The target is a plasmid stabilization protein from an unclassified Aureimonas, or possibly one domain of it.

Target sequence: MTTPIFTDLAQRDLRRAAAQSLKLFGLRQSRRYVDRLTKGADALARDPRRGHIFDPEFPHHRRFLVEAHYLIYRQRPDGGILIVRILHSRMNLSSHL

Starting binder: MSEEELRSLVRTYVEGIAYLASSPGEFRAWLRNFRRIMRRELRNDPALFALFLRWSREEVAKQ

Computed backbone of the complex, before any changes:
């Protein structure tokens, strides 16, 4: 098992989610929220099949819900995971892949 | 809160605000709110708040 890798877009998504949660919940809850997202990615690295395929046109991508965001990810050839996007659960996920 | 934690927090939130804001006015409004929150959070550590203000300006300049 290797550390999750985040794409450039996923890193930007994480920063966006951090700022959104700051506005909604204040600093303490926002920091916890970001921690939950990163810990969710770690959990997927330990068990990559935990998330679910959500669109047959993207058969290698899975989604995993953490609070109000899906971690969109796929398994890497080396057995680790790649976090492709971190998208709000109300978004059309496939259109952002 | 450590200086290392503060630097990372500033980078994360200023970059996030830059991605969310749809206008310079909205960016400034978000930034004012962030700075207000941090003034309260760091109220008992004026030296650390001074570093926060410096680093927030540096990150804003990068955006």
């Amino acid at each position: 098992m290797t550390t999750p890798i985040f794409t450039d877009l996923a890193q930007r998504d994480l920063r966006r989610a951090a700022a959104q949660s700051l506005k909604l919940f204040g600093l303490r809850q926002s920091r916890r929220y970001v921690d939950r997202l990163t810990k969710g990615a770690d959990a997927l690295a330990r068990d990559p099949r935990r998330g679910h395929i959500f669109d047959p046109e993207f058969p290698h991508h899975r989604r995993f819900l953490v609070e109000a965001h899906y971690l969109i990810y796929r398994q890497r050839p080396d057995g680790g995971i790649l976090i492709v996007r971190i998208l709000h659960s109300r978004m059309n996920l496939s259109s952002h892949l | 809160m450590s200086e290392e934690e503060l630097r990372s927090l500033v980078r994360t939130y200023v970059e996030g605000i830059a991605y969310l804001a749809s206008s310079p006015g909205e960016f400034r409004a978000w930034l004012r709110n962030f700075r207000r929150i941090m003034r309260r959070e760091l109220r008992n550590d004026p030296a650390l708040f001074a570093l926060f203000l410096r680093w927030s300006r540096e990150e804003v300049a990068k955006q």

All structures and outcomes described here are computed by a model and have not been verified by measurement.

The first mutant carries I37V, in helix 2 of the binder. The starting design, which serves as the baseline, has no reliable predicted pose on the target, so I37 has no known partners. Scoring against the target places I37V below the baseline in predicted affinity. Valine is one carbon smaller than isoleucine, but the mutant has no reliable pose either, and there are no contacts to explain the decline. The edit is dropped.

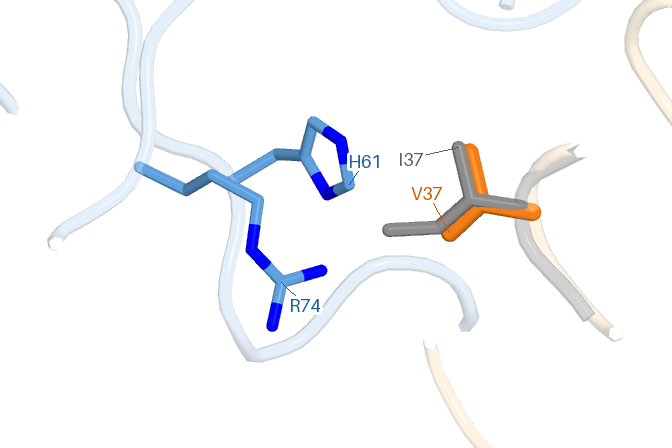
I37V near target H61 and R74, with the old binder laid onto the new pose; in the close-ups the old side chain is gray, the new one orange and the target's residues blue. Each close-up shows one of several predicted models, with close polar atoms joined by dashes; the discussion ignores those that don't recur across predictions.

I17T replaces a hydrophobic residue in binder helix 1, likewise without assignable contacts, with a smaller and more polar one. In the modelled complex, this is an affinity-reducing edit. The binder's placement remains uncertain, so the cause cannot be traced to the interface, and I17 stays.

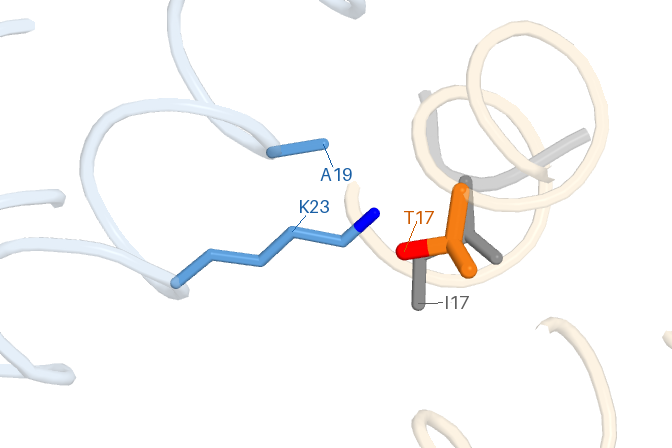
I17T, shown with target A19 and K23.

F34R exchanges an aromatic ring in binder helix 2 for a long, positively charged side chain. What the ring touches in this baseline is unknown. The predicted verdict is a loss. Again no dependable pose emerges. A charge may be a poor substitute for a nonpolar ring here, but no contacts are available to test that idea, and the edit is discarded.

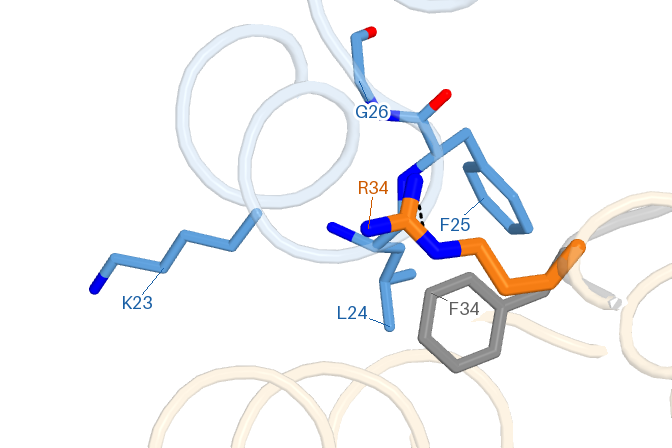
F34R near target K23, L24, F25 and G26, with the old binder laid onto the new pose.

W30Y, also in helix 2, trades a tryptophan with no established partners for a smaller ring bearing a hydroxyl. Scoring puts its predicted affinity far above that of the baseline. The binder now has a well-defined pose, in which its Y30 lies against target K23 and forms a hydrogen bond with it. Tyrosine suits a lysine neighbor, since the ring can cover the hydrocarbon part of the side chain while the hydroxyl can accept a hydrogen bond. That pairing probably helps settle the binder in place. The W30Y mutant becomes the baseline.

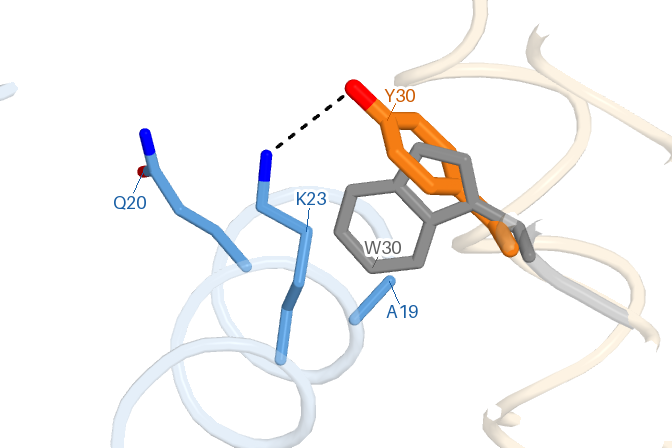
W30Y, shown with target A19, Q20 and K23.

Y13F removes the hydroxyl from a tyrosine in binder helix 1. In the baseline, Y13 rests against target A18, A19, L22, L27 and S30, and hydrogen-bonds to S30. For the binder in complex with the target, the edit is predicted to reduce affinity sharply. The mutant no longer has a trustworthy pose. This particular baseline may depend on the bond to S30, although one substitution cannot show that the site always needs a hydroxyl. Y13 is retained.

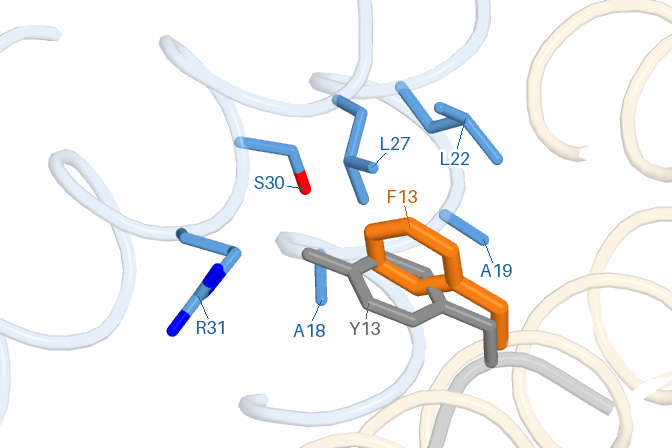
Y13F, shown with target A18, A19, L22, L27, S30 and R31.

Y19Q alters a helix 1 residue of the binder that hydrogen-bonds to target R12 and lies against both R12 and R16. The verdict on predicted affinity is neutral. Binder Q19 still touches R12 and makes a backbone hydrogen bond with target R16, while elsewhere binder M38 loses contact with target L27. An uncharged polar side chain seems to serve about as well as the ring beside these arginines. The baseline is unchanged.

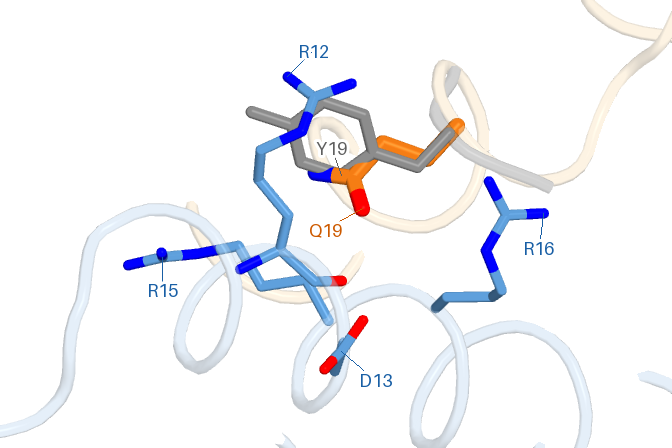
Y19Q, shown with target R12, D13, R15 and R16.

I37K puts a positive charge in binder helix 2, where isoleucine now packs against target L22. Scoring places the mutant far below the baseline in predicted binding. No reliable pose survives. A branched hydrocarbon is a natural partner for leucine, whereas lysine is flexible and its charged tip is costly to shield from water, so the edit probably spoils a nonpolar contact. It is not carried forward.

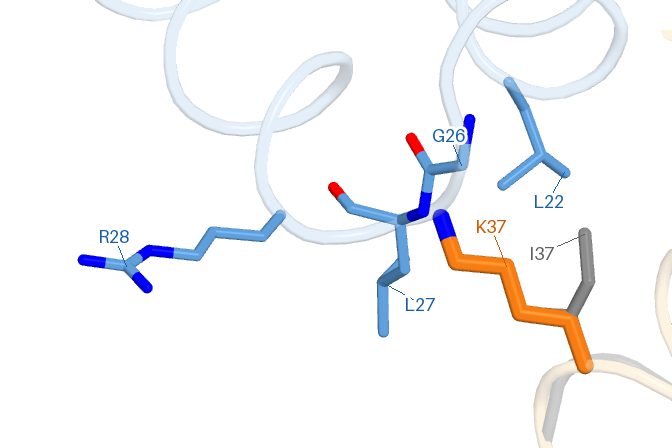
I37K near target L22, G26, L27 and R28, with the mutant laid onto the earlier design's pose.

F34M changes another binder residue that leans on target L22, replacing its ring with a flexible nonpolar chain. In the modelled complex, this is a strongly affinity-reducing edit. The model can no longer place the binder with confidence. Methionine is hydrophobic too, which suggests that the size and rigidity of phenylalanine matter, either against L22 or in supporting the binder's own helices. F34 stays.

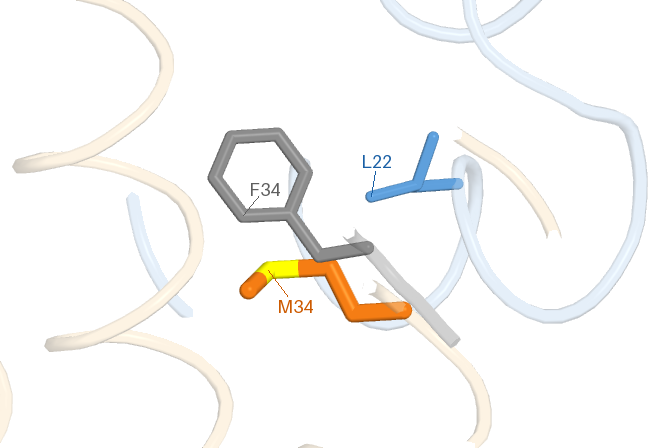
F34M, shown with target L22.

E15R reverses a charge in binder helix 1. The baseline glutamate lies alongside target R15 and forms a salt bridge with it. The computed verdict is a large loss. The mutant lacks a dependable pose, and the likely cause is repulsion: a bulky positive side chain now sits where it would face target R15, with target R12 and R16 nearby. The edit is rejected.

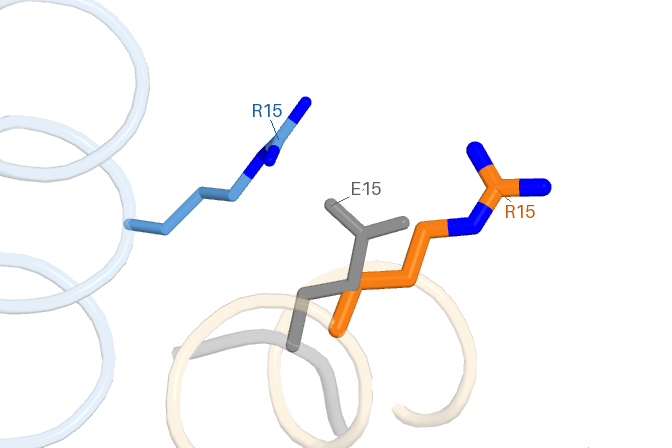
The binder's E15R edit, shown with the target's R15.

Y19D places a short acidic side chain where the binder's tyrosine contacts target R12 and R16 and hydrogen-bonds to R12. Scoring ranks it above the baseline in predicted affinity. Binder D19 forms salt bridges with R12 and R16, along with a backbone hydrogen bond to R16. Glutamine also made that backbone bond and brought no gain, so the negative charge is the likelier source of the improvement. Y19D joins W30Y in the baseline.

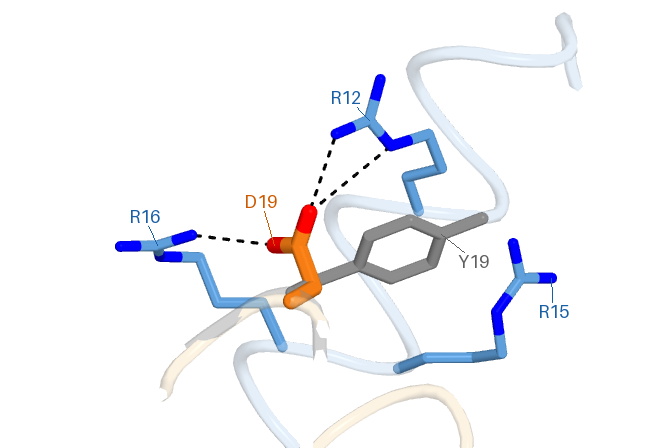
Y19D, shown with target R12, R15 and R16.

T12F enlarges a residue in binder helix 1 that only grazes target R15 and A18. For the complex, this edit is predicted to enhance affinity greatly. Binder F12 packs against target R15, A18 and V34, apparently filling nonpolar space that threonine is too small to reach. Neighboring contacts shift as well. Binder D19 switches a salt bridge from target R16 to R15 while coming to rest against R16, binder Y13 loses touch with target A19, and binder L20 leaves R16. The new packing appears to outweigh these losses, and T12F is added to the baseline.

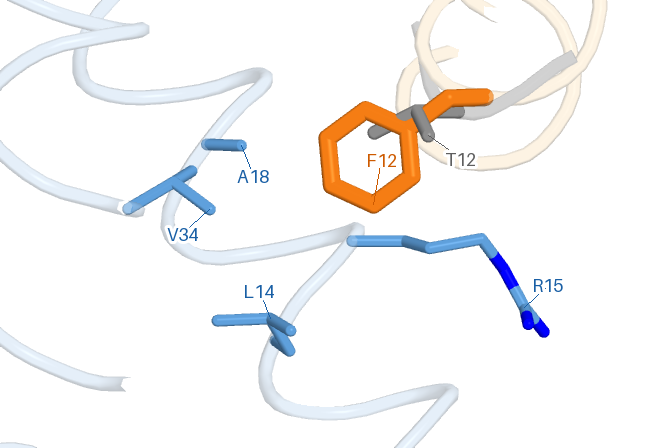
T12F, shown with target L14, R15, A18 and V34.

Y13L replaces the binder tyrosine that now contacts target A18, L22, L27 and S30 and still hydrogen-bonds to S30. The predicted verdict is neutral. Binder L13 keeps the packing on A18 and L22 but gives up L27 and S30, so the hydrogen bond is dispensable here. The contacts do not explain why leucine is tolerated when phenylalanine was not. The edits were made on different baselines, however, and F12 and D19 may now hold the helix firmly enough to absorb the change. The baseline keeps Y13.

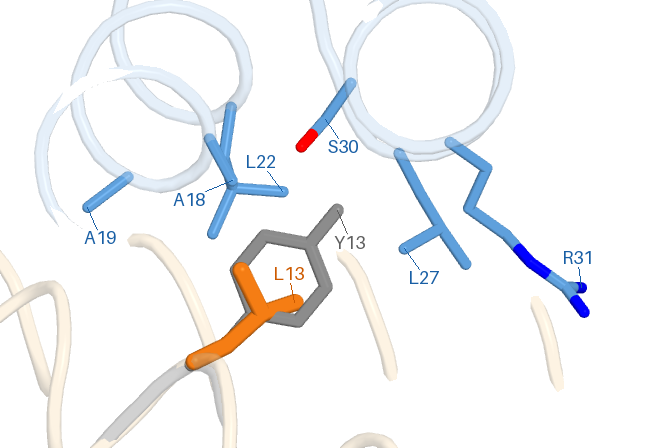
Y13L, shown with target A18, A19, L22, L27, S30 and R31.

E5K reverses a charge near the start of binder helix 1, where glutamate just brushes target R31. Scoring leaves it about level with the baseline in predicted affinity. Binder K5 makes no persistent contact with the target. A side chain at the rim can probably turn toward water and avoid a like charge, which would explain why this reversal costs so much less than E15R. The edit is not adopted.

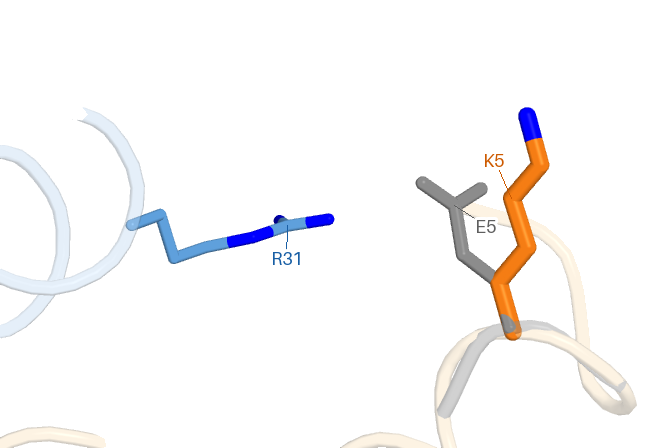
E5K, shown with target R31.

E15N substitutes a shorter, uncharged amide for the binder glutamate that forms a salt bridge with target R15. In the modelled complex, this is an affinity-neutral edit. Binder N15 still lies against the arginine, without the salt bridge. That bridge apparently contributes little to this baseline, perhaps because binder D19 also pairs with R15. E15 remains.

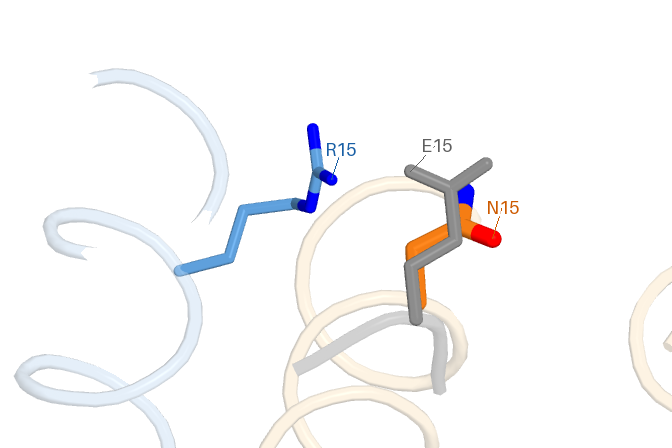
E15N, shown with target R15.

G16E adds an acidic side chain in binder helix 1, at a glycine that lightly touches target R15, R16 and A19. The verdict is a large loss of predicted affinity. The binder's pose becomes uncertain. Although the nearby arginines might seem to invite an acid, glycine probably marks a place where the helices approach too closely to admit a side chain of this size. G16 is kept.

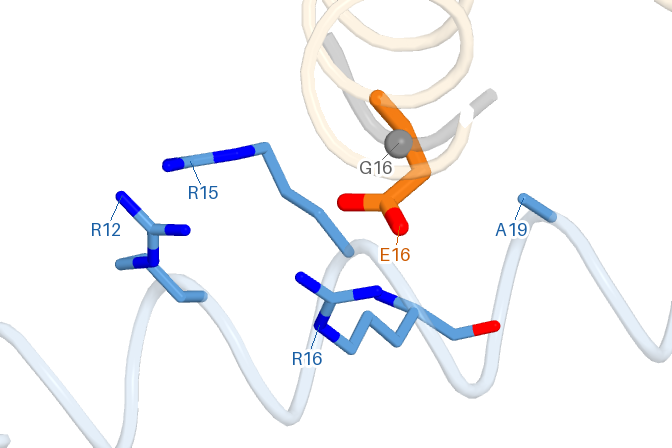
G16E, shown with target R12, R15, R16 and A19.

F12W enlarges the binder ring that sits against target R15, A18 and V34. Scoring places it far below the baseline in predicted binding. Binder W12 keeps those partners and also reaches target L14, but binder Y30 loses its hydrogen bond to target K23. The larger ring may shift the whole binder enough to disturb that distant contact, so touching more of the target need not mean fitting it better. The baseline retains F12.

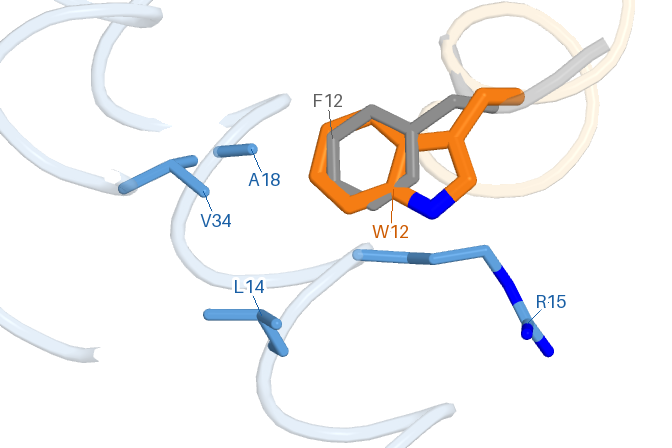
F12W, shown with target L14, R15, A18 and V34.

F34Q introduces a polar amide in binder helix 2, where phenylalanine packs against target L22. For the complex, the edit is predicted to be strongly affinity-reducing. Binder Q34 still touches L22, but a leucine side chain offers the amide no hydrogen-bonding partner. Together with the arginine and methionine mutants, this suggests that the position needs a broad nonpolar ring and that contact alone is insufficient. The edit is discarded.

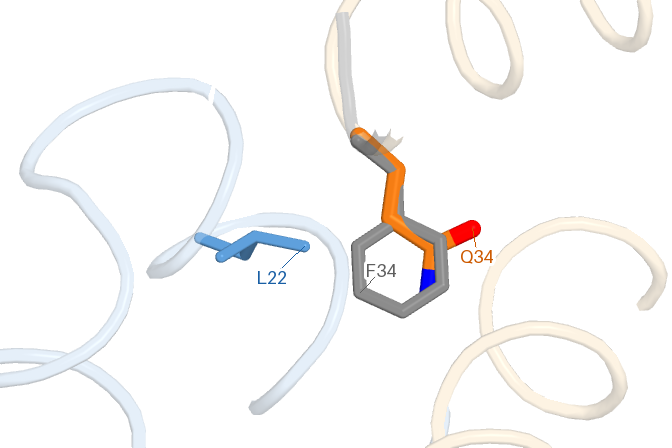
F34Q, shown with target L22.

E15Q preserves the length of the binder's glutamate while removing the charge that pairs with target R15. The computed verdict is neutral. Binder Q15 makes only glancing contact with the arginine. As with asparagine, losing the salt bridge costs little, which supports the inference that E15R suffered mainly from the positive side chain it introduced. The baseline stands.

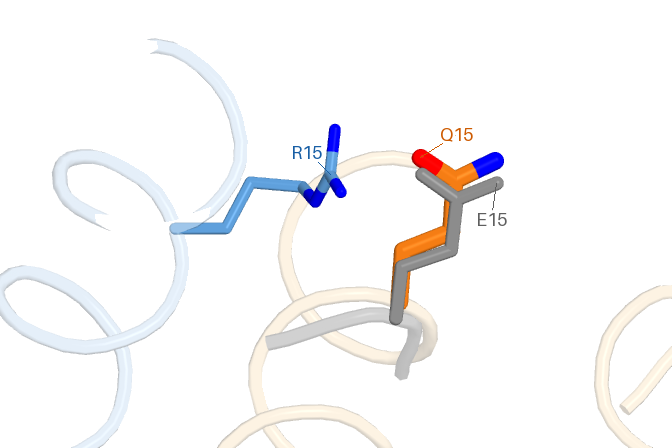
E15Q, shown with target R15.

The best design overall combines W30Y, Y19D and T12F. It has a confidently modelled interface and is predicted to bind far better than the starting design.

Final binder: MSEEELRSLVRFYVEGIADLASSPGEFRAYLRNFRRIMRRELRNDPALFALFLRWSREEVAKQ

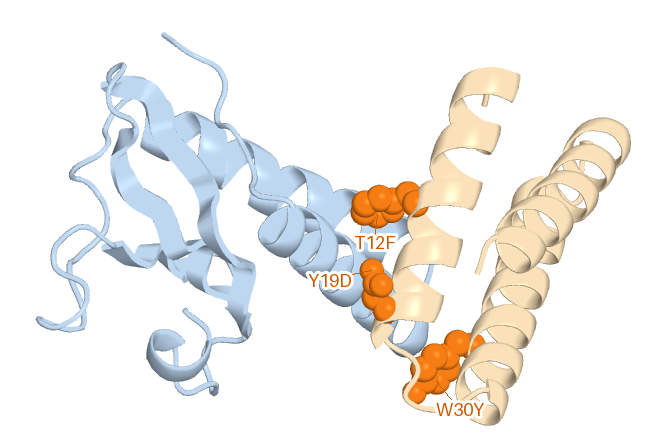
The whole final complex, with the target in pale blue, the binder in pale orange and the side chains that differ from the start as orange spheres.

Against this target, the predictions favor nonpolar packing on the surface formed by its A18, L22, L27 and V34, with suitable polar partners for the basic residues alongside. Binder position 12 does best with phenylalanine, which reaches target R15, A18 and V34 and outperforms both the smaller threonine and the larger tryptophan. Target L22 is best met by the binder's F34 and I37, together with position 13, where tyrosine or, in the improved design, leucine serves. Binder L9, M38 and E41 also pack against target L27, and binder L20 against target A19 and Q20, though these positions were not varied.

Among the polar contacts, the predictions favor tyrosine at binder position 30 to pair with target K23, and aspartate at position 19 to engage target R12, R15 and R16. Binder position 15 accepts an acid or a neutral amide, and position 5 tolerates either charge. The changes they disfavor most are arginine at binder position 15, lysine at 37, glutamate in place of G16, tryptophan at 12, a flexible or polar replacement for F34 and, at least in the earlier baseline, phenylalanine at 13.